Engineer: The target is a J domain-containing protein from Bacteroidota: MKEKKLPHLNDNDPSVLQLSIEALQKELDVVKQETLAFENILRARLTNEIVELQELTVLYKQQKKAKKEKRLEQKRRGKNYREPIGLKPLPKSNTNVSKPEEAKEKKRLYREAMLHVHPDKFSMNEDKLDLATDVTSKLIDIYHTGSLNDLQLYHAHIFSGNALHQTFDVSQELQKTPTQDLYLEKEKARLEGLLKIAKSRRTYIVLKEYPDPLLFVEELQLYYADRIAKFRKRTRKAKIPPE

The starting design is a 66-residue minibinder: LRYYLSAFGEVLPDFDKFNDRIDDPALDAYIDSPDGDFTPEAVFRVMLSIFFDRVQRVKARAAAQA

Predicted starting complex, target first:
Amino acid sequence: MKEKKLPHLNDNDPSVLQLSIEALQKELDVVKQETLAFENILRARLTNEIVELQELTVLYKQQKKAKKEKRLEQKRRGKNYREPIGLKPLPKSNTNVSKPEEAKEKKRLYREAMLHVHPDKFSMNEDKLDLATDVTSKLIDIYHTGSLNDLQLYHAHIFSGNALHQTFDVSQELQKTPTQDLYLEKEKARLEGLLKIAKSRRTYIVLKEYPDPLLFVEELQLYYADRIAKFRKRTRKAKIPPE
Amino acid sequence: LRYYLSAFGEVLPDFDKFNDRIDDPALDAYIDSPDGDFTPEAVFRVMLSIFFDRVQRVKARAAAQA
Repeated sequence: MKEKKLPHLNDNDPSVLQLSIEALQKELDVVKQETLAFENILRARLTNEIVELQELTVLYKQQKKAKKEKRLEQKRRGKNYREPIGLKPLPKSNTNVSKPEEAKEKKRLYREAMLHVHPDKFSMNEDKLDLATDVTSKLIDIYHTGSLNDLQLYHAHIFSGNALHQTFDVSQELQKTPTQDLYLEKEKARLEGLLKIAKSRRTYIVLKEYPDPLLFVEELQLYYADRIAKFRKRTRKAKIPPE
Repeated sequence: LRYYLSAFGEVLPDFDKFNDRIDDPALDAYIDSPDGDFTPEAVFRVMLSIFFDRVQRVKARAAAQA
């Protein structure tokens, strides 16, 4: 245990700066860890809504892809053109009236595969985006119209790596510091900035300022469940009004 | 969203009316984005951002009516 020291040292003393840097780093780590833990709870609770939003993005890209192809065909042919709303829905295989166990396993496999293969690119790579969108669209089709066996086969295909080709490159170099005093002052300022940013995160603010952060989770989930339901009604029910 | 505003200590008259009628053009634009990032993490981040921004719009409208 260390004795208490007299505070004769200036704040610009290198040993004071180093202690400040260590304290800032420890606090930053705590803030990040608390935020991550809360956000992991949020991710777990929102898994269904995340997947449903991903489905909507794929359906919209599929519709835009079909419109682009339709426009190119009209330009090339210049003849009488039928509306391609005659994209037949896949012939309705007798949708297996799913037994509860099969429906549960089918849903589990679907969620696992969707989270794995959804177009997962931060920078748009059009070739990989198109491939991931096609794979995801096929997965959706198989889930809705295929058997459990069909989904099992496609799930295995996805996890073998044959459906997606992903590559990433990492290169980084570290270089030395100029003078120690100037470095320590810059490092302290850098950490102070990072801490301010970390504490300004909206999820951290919820965690620290709300009396019950779990109510925030429920409200967020209800909000997106409602929005998703409204989006699906617009796209499906508006097409064919029942007579 | 009603509980969220109550947790902040704000009570909005007719909150359900305000909430049901507020459009989310940011969500529509995100879903329709040709260059959008739709990884599970990106979707999660956008969901948080849109929700928080919607709450701020609801609060601003309530303040303007008070």

How does it sit?

Analyst: Mainly through its third helix. Binder Phe44, Met47, Leu48, Phe51 and Phe52 lie against a largely hydrophobic surface that includes target Leu46, Ile50, Leu53, Val206, Phe216 and Tyr223. From the second helix, binder Leu27 and Ile31 meet target Phe231, while binder Asp24, Asp32, Glu41 and Asp53 form salt bridges. All structures and changes in binding here are predicted, not measured.

Engineer: What's the predicted outcome of Phe38Met/Val55Gln in the binder?

Analyst: An improvement, and this variant becomes the reference. In a binder loop, Met38 keeps the backbone hydrogen bond to target Gln54 and the contact with Thr57, trading Lys61 for Val58. On the third helix, Val55 has no lasting contact, whereas the longer, polar Gln55 hydrogen-bonds to target Tyr210 and Glu219 and rests on Phe216. Those bonds plausibly help, but the pose also shifts, and neither substitution is tested alone.

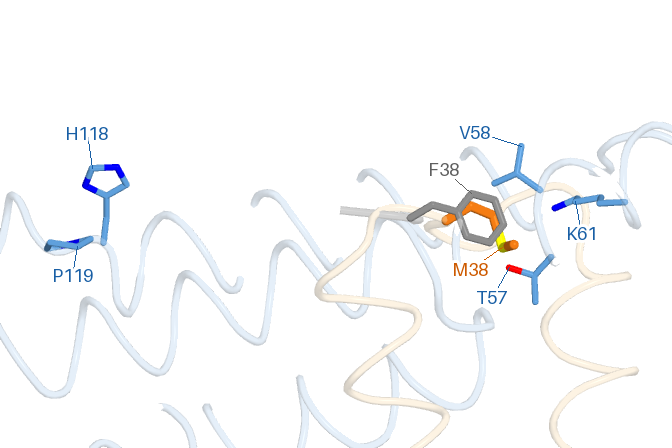
Phe38Met near target Thr57, Val58 and Lys61, with the old side chain gray, the new one orange and target residues blue. Each close-up shows one of several predicted models, with close polar atoms joined by dashes; the discussion ignores those that don't recur across predictions.

Engineer: If Leu1Gln/Gln56Ile were adopted, would it be worth keeping?

Analyst: Not especially; predicted binding barely changes, so the reference stays. Binder position 1 makes no stable contact either way. On the third helix, Ile56 exchanges a hydrogen bond to target Tyr210 for packing against Arg202, Ile205 and Val206, perhaps an even trade.

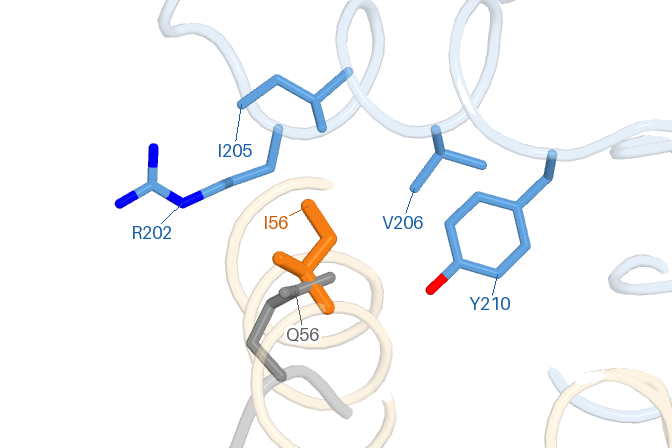
Gln56Ile beside target Arg202, Ile205, Val206 and Tyr210.

Engineer: Does Leu1Asn/Val43Lys weaken the modelled interaction?

Analyst: Yes, greatly, and no reliable pose emerges. In the reference, binder Leu1 is free, while Val43 on the third helix leans on target Gln54. A long, charged lysine may fit poorly there, though its effect can't be separated from the other substitution.

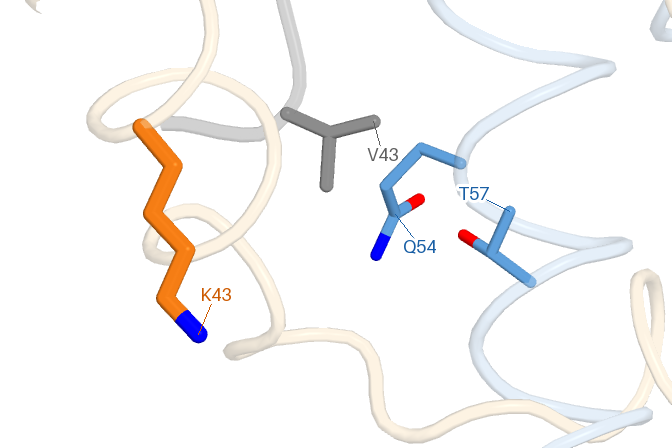
Val43Lys, laid onto the reference pose, near target Gln54 and Thr57.

Engineer: Is Asp20Leu/Leu27Ser expected to enhance or reduce affinity?

Analyst: Expected to reduce it. Binder Asp20, on the first helix, only grazes target Lys230, and leucine holds no contact. Binder Ser27 loses leucine's packing on target Phe231, probably being too small and polar for that ring. The pose shifts, and the salt bridges from binder Asp24 and Asp28 disappear.

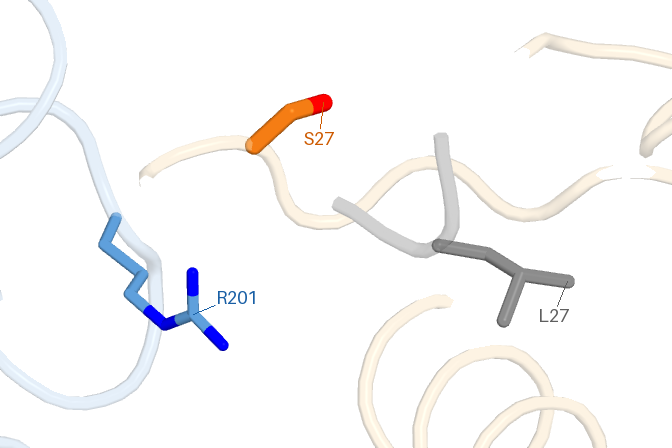
Leu27Ser near target Arg201, with the old binder laid onto the new pose.

Engineer: Is the predicted effect of Leu1Pro/Gly9Arg positive, negative or null?

Analyst: Negative. Binder Pro1 just brushes target Pro211, and position 9, in a strand, stays off the target as glycine or arginine. Binder Tyr3 and Tyr4 actually gain contacts, so the interface doesn't explain the decline.

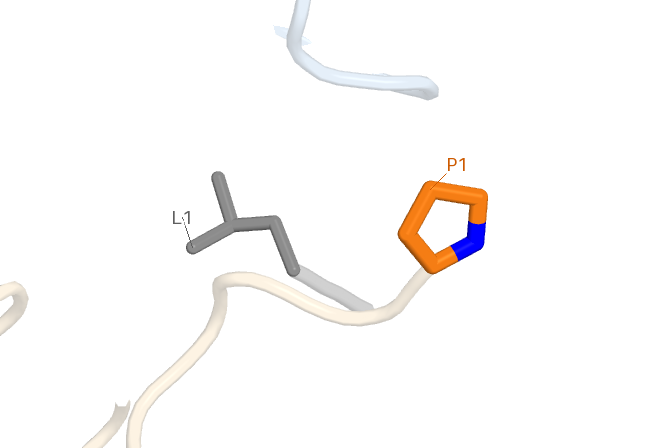
Leu1Pro, with the old binder laid onto the new pose and no target residue close enough to draw.

Engineer: Verdict on Arg2Phe/Asp28Lys?

Analyst: Predicted to be detrimental. Binder position 2 stays out of contact. Asp28, on the binder's second helix, pairs with target Arg234, and reversing its charge removes that bridge, a plausible cause. The pose moves, and binder Asp24 and Leu27 lose their holds on target Arg227 and Phe231.

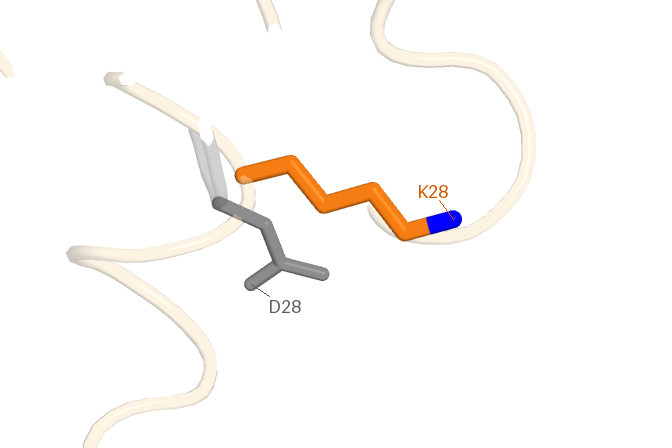
Asp28Lys, with the old binder laid onto the new pose and no target residue within drawing range.

Engineer: What's the computed outcome of Leu27Glu/Arg45Lys?

Analyst: A large reduction. Binder Glu27 still touches target Phe231 and gains a salt bridge to Arg227. On the third helix, Lys45 loses arginine's bridge to target Glu39, along with its proximity to the like charges of Arg43 and Arg201. The pose shifts, pulling binder Ile31 off target Lys61. A carboxylate may suit Phe231 less than leucine does, but either substitution could be responsible.

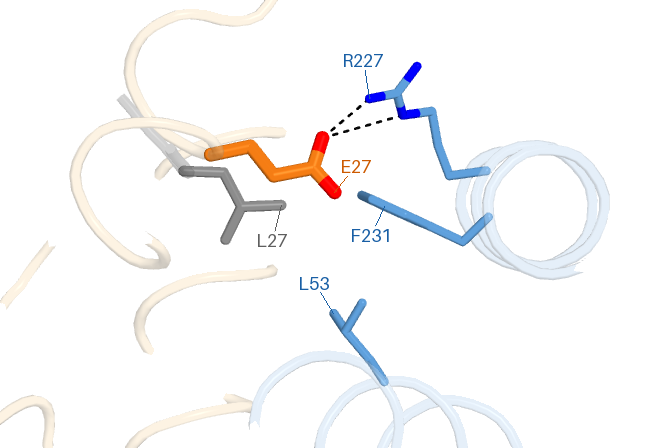
Leu27Glu among target Leu53, Arg227 and Phe231.

Engineer: Would Asp28Leu/Phe52His be worth keeping?

Analyst: No, predicted binding declines sharply, leaving no dependable pose. Leucine can't reproduce binder Asp28's bridge to target Arg234. In the reference, binder Phe52 nestles against target Arg202, Ile205, Val206 and Tyr210, a mostly nonpolar site that the smaller, more polar histidine probably fills poorly.

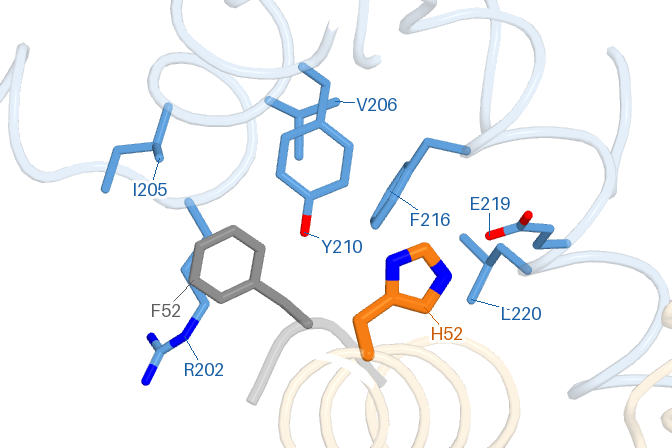
Phe52His, laid onto the reference pose, near target Arg202, Ile205, Val206 and Tyr210.

Engineer: Does Ile22Thr/Leu48Lys weaken the predicted interaction?

Analyst: Yes, severely; the binder can't be placed with confidence. Binder Ile22, in a loop, bonds to target Lys230 through its backbone, which threonine could in principle do too. Binder Leu48 sits against target Leu42, Thr203 and Phe216, so the cost of burying a charge there is the likelier explanation.

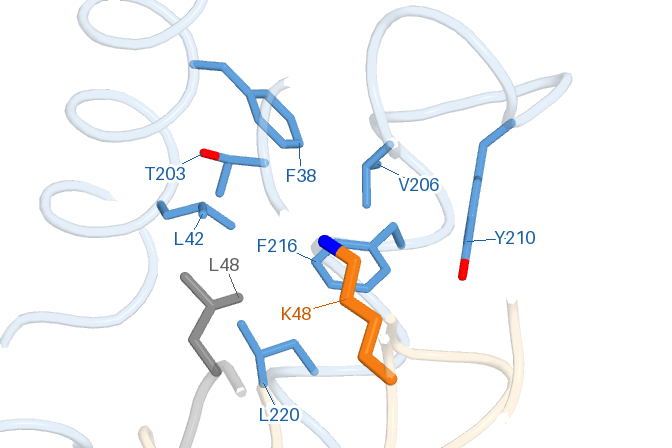
Leu48Lys, laid onto the reference pose, among target Leu42, Thr203, Phe216 and Leu220.

Engineer: Should Asn19Val/Phe51Lys enhance or reduce affinity?

Analyst: It's expected to reduce it greatly, again without a trustworthy pose. Binder Asn19, on the first helix, only skims target Asp226 and Arg227. Binder Phe51 lies against target Phe216, Glu219, Leu220 and Tyr223. Even with that glutamate nearby, lysine seems a poor replacement for a broad, nonpolar ring.

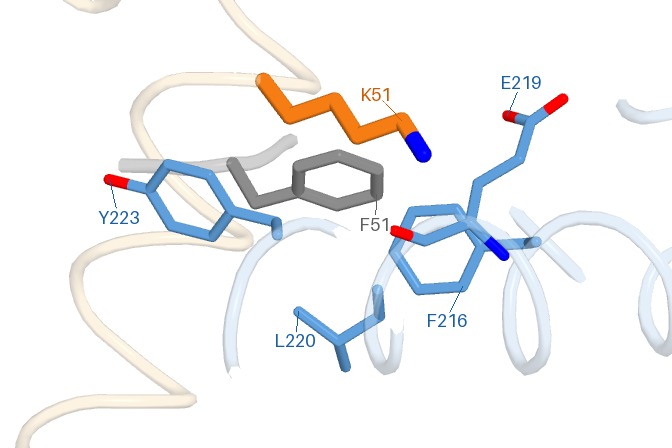
Phe51Lys, laid onto the reference pose, beside target Phe216, Glu219, Leu220 and Tyr223.

Engineer: Is the modelled effect of Phe51Met/Phe52Tyr positive, negative or null?

Analyst: Strongly negative, although both substitutions look conservative. Binder Met51 keeps target Leu220 and Tyr223 but loses Phe216 and Glu219. Binder Tyr52 retains all of phenylalanine's partners, while farther away Asp24 and Leu27 lose their holds. Position 51 may need the ring's shape as well as its hydrophobicity, though the added hydroxyl at 52 could also contribute.

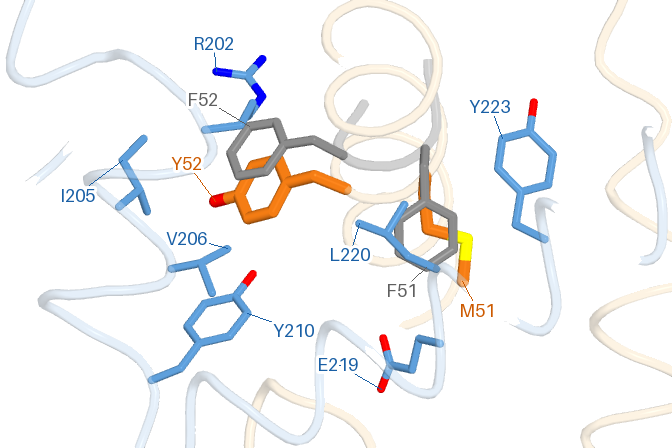
Phe51Met/Phe52Tyr with target Arg202, Val206, Tyr210, Leu220 and Tyr223.

Engineer: Verdict on Arg2Ala/Asp20Glu?

Analyst: Neutral in the prediction, so it isn't carried forward. Binder position 2 remains away from the target, and Glu20 keeps aspartate's charge and faint contact with target Lys230. The interface changes little.

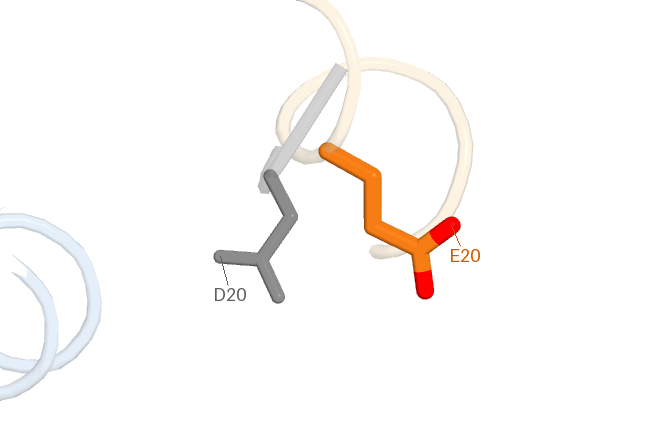
Asp20Glu, with the old binder laid onto the new pose and no target residue near enough to show.

Engineer: What's the predicted outcome of Leu1Tyr/Phe52Gln?

Analyst: A steep reduction, with no credible pose. Since binder Leu1 has no regular partner, suspicion falls mainly on Gln52, which puts a polar amide where a ring covers target Ile205 and Val206.

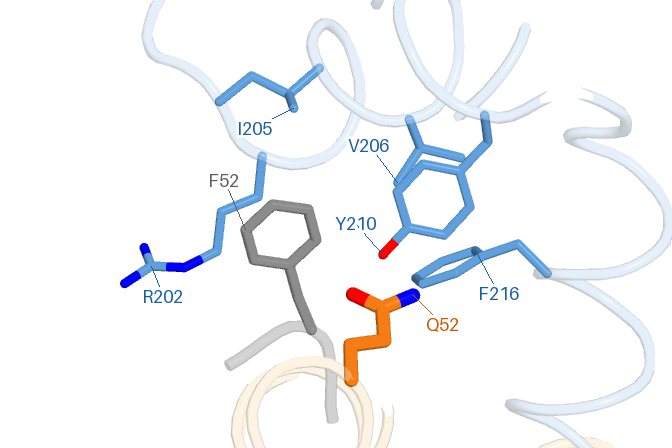
Phe52Gln, laid onto the reference pose, near target Arg202, Ile205, Val206 and Tyr210.

Engineer: If Phe15Tyr/Ser33Asp were adopted, would it be worth keeping?

Analyst: No, computed binding declines markedly. On the binder's first helix, position 15 swaps a glancing contact with target Leu222 for one with Asp226. In a loop, binder Asp33 preserves serine's backbone bond to target Lys61. Binder Phe52 and Gln56 lose target Tyr210, but the local contacts don't explain so large a drop.

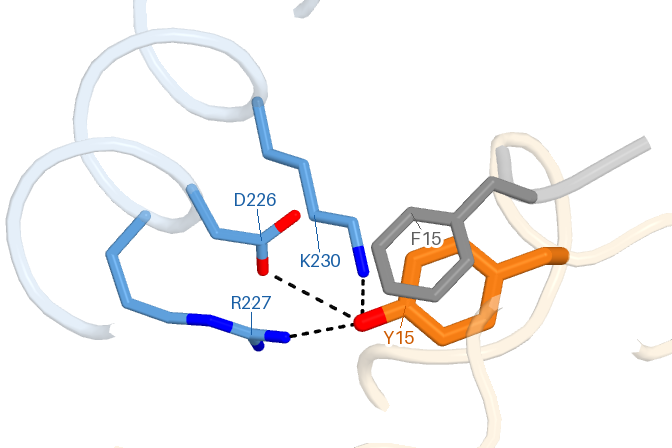
Phe15Tyr near target Asp226, Arg227 and Lys230, with the old binder laid onto the new pose.

Engineer: Does Tyr3Pro/Met47Val weaken the modelled interaction?

Analyst: No, it is predicted to tighten, and this becomes the reference. Binder position 3, in a loop, has no persistent contact before or after, but neighboring Tyr4 gains packing and a hydrogen bond with target Glu219. Binder Val47 keeps target Leu53, Tyr223 and Tyr224 while giving up Arg227. A compact hydrophobe seems sufficient there, and proline may steady the nearby chain, but neither can claim the gain alone.

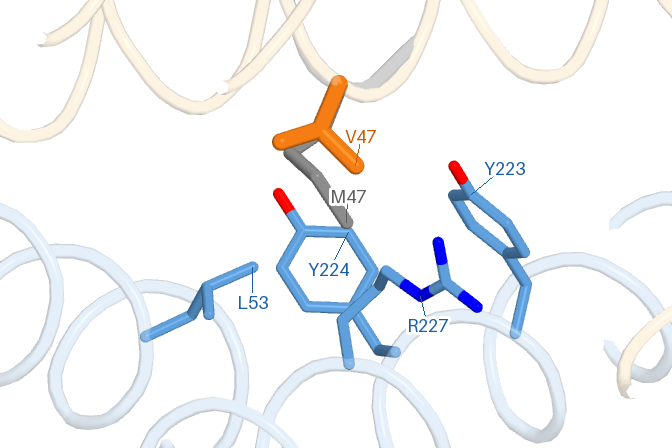
Met47Val among target Leu53, Tyr223, Tyr224 and Arg227.

Engineer: Is Glu41Asp/Phe52Leu expected to enhance or reduce affinity?

Analyst: Expected to reduce it. Binder Asp41 keeps the salt bridge to target Arg43. Binder Leu52 holds target Arg202 and Val206 and picks up Phe216, but loses Ile205 and Tyr210. Binder Tyr4 and Ala7 also lose hydrogen bonds. Leucine appears to cover this site less well than phenylalanine.

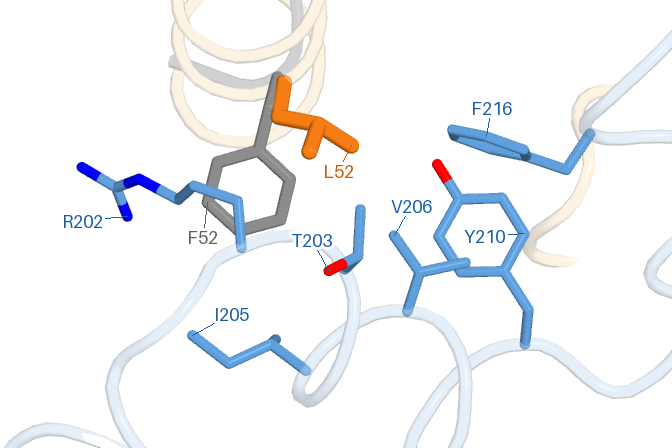
Phe52Leu beside target Arg202, Ile205, Val206, Tyr210 and Phe216.

Engineer: Is the predicted effect of Phe8Ile/Pro40Gln positive, negative or null?

Analyst: Negative. In a binder loop, Ile8 loses phenylalanine's contact with target Tyr210, and nearby Tyr4 and Ala7 lose their hydrogen bonds to target Glu219 and Asp212. On the third helix, Gln40 touches target Gln54 as proline does. The ring at position 8 may anchor its loop, though losing the proline could matter too.

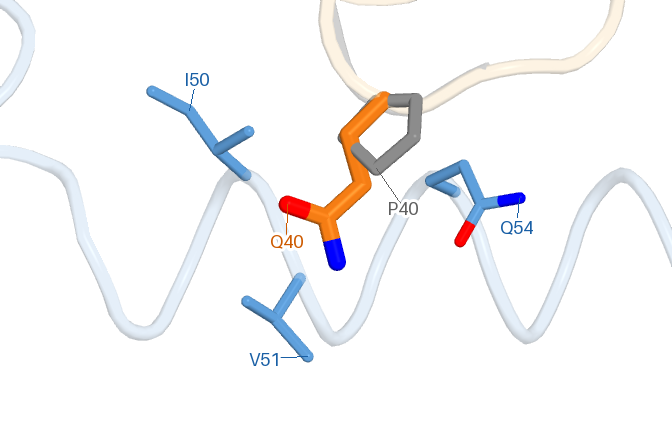
Pro40Gln near target Ile50, Val51 and Gln54.

Engineer: Which design comes out best overall?

Analyst: The one carrying Tyr3Pro/Phe38Met/Met47Val/Val55Gln. It is predicted to bind far better than the start, with a confidently modelled interface.

Its sequence is: LRPYLSAFGEVLPDFDKFNDRIDDPALDAYIDSPDGDMTPEAVFRVVLSIFFDRQQRVKARAAAQA

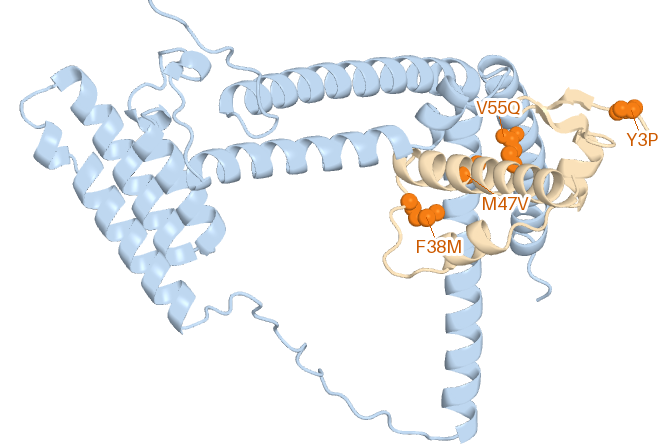
The final complex, with the target pale blue, the binder pale orange and side chains that differ from the start as orange spheres.

Engineer: So what does this target want from a binder?

Analyst: The predictions favor a hydrophobic face on the binder's third helix: phenylalanine at 51 against target Phe216, Leu220 and Tyr223, phenylalanine at 52 against target Ile205, Val206 and Tyr210, and leucine at 48. Binder Phe44 extends that face, and valine suffices at 47.

Around it, they favor binder Gln55 bonding to target Tyr210 and Glu219, Phe8 on target Tyr210, Leu27 on target Phe231, and Met38 on target Thr57 and Val58. Acidic side chains at binder 24 and 28 complement target Arg227 and Arg234.

They disfavor lysine at binder 43, 48 or 51, polar residues at 27, losing the acid at 28, and every replacement tried for Phe51 or Phe52, even similar ones. Because all the substitutions come in pairs, these preferences for individual positions remain inferences.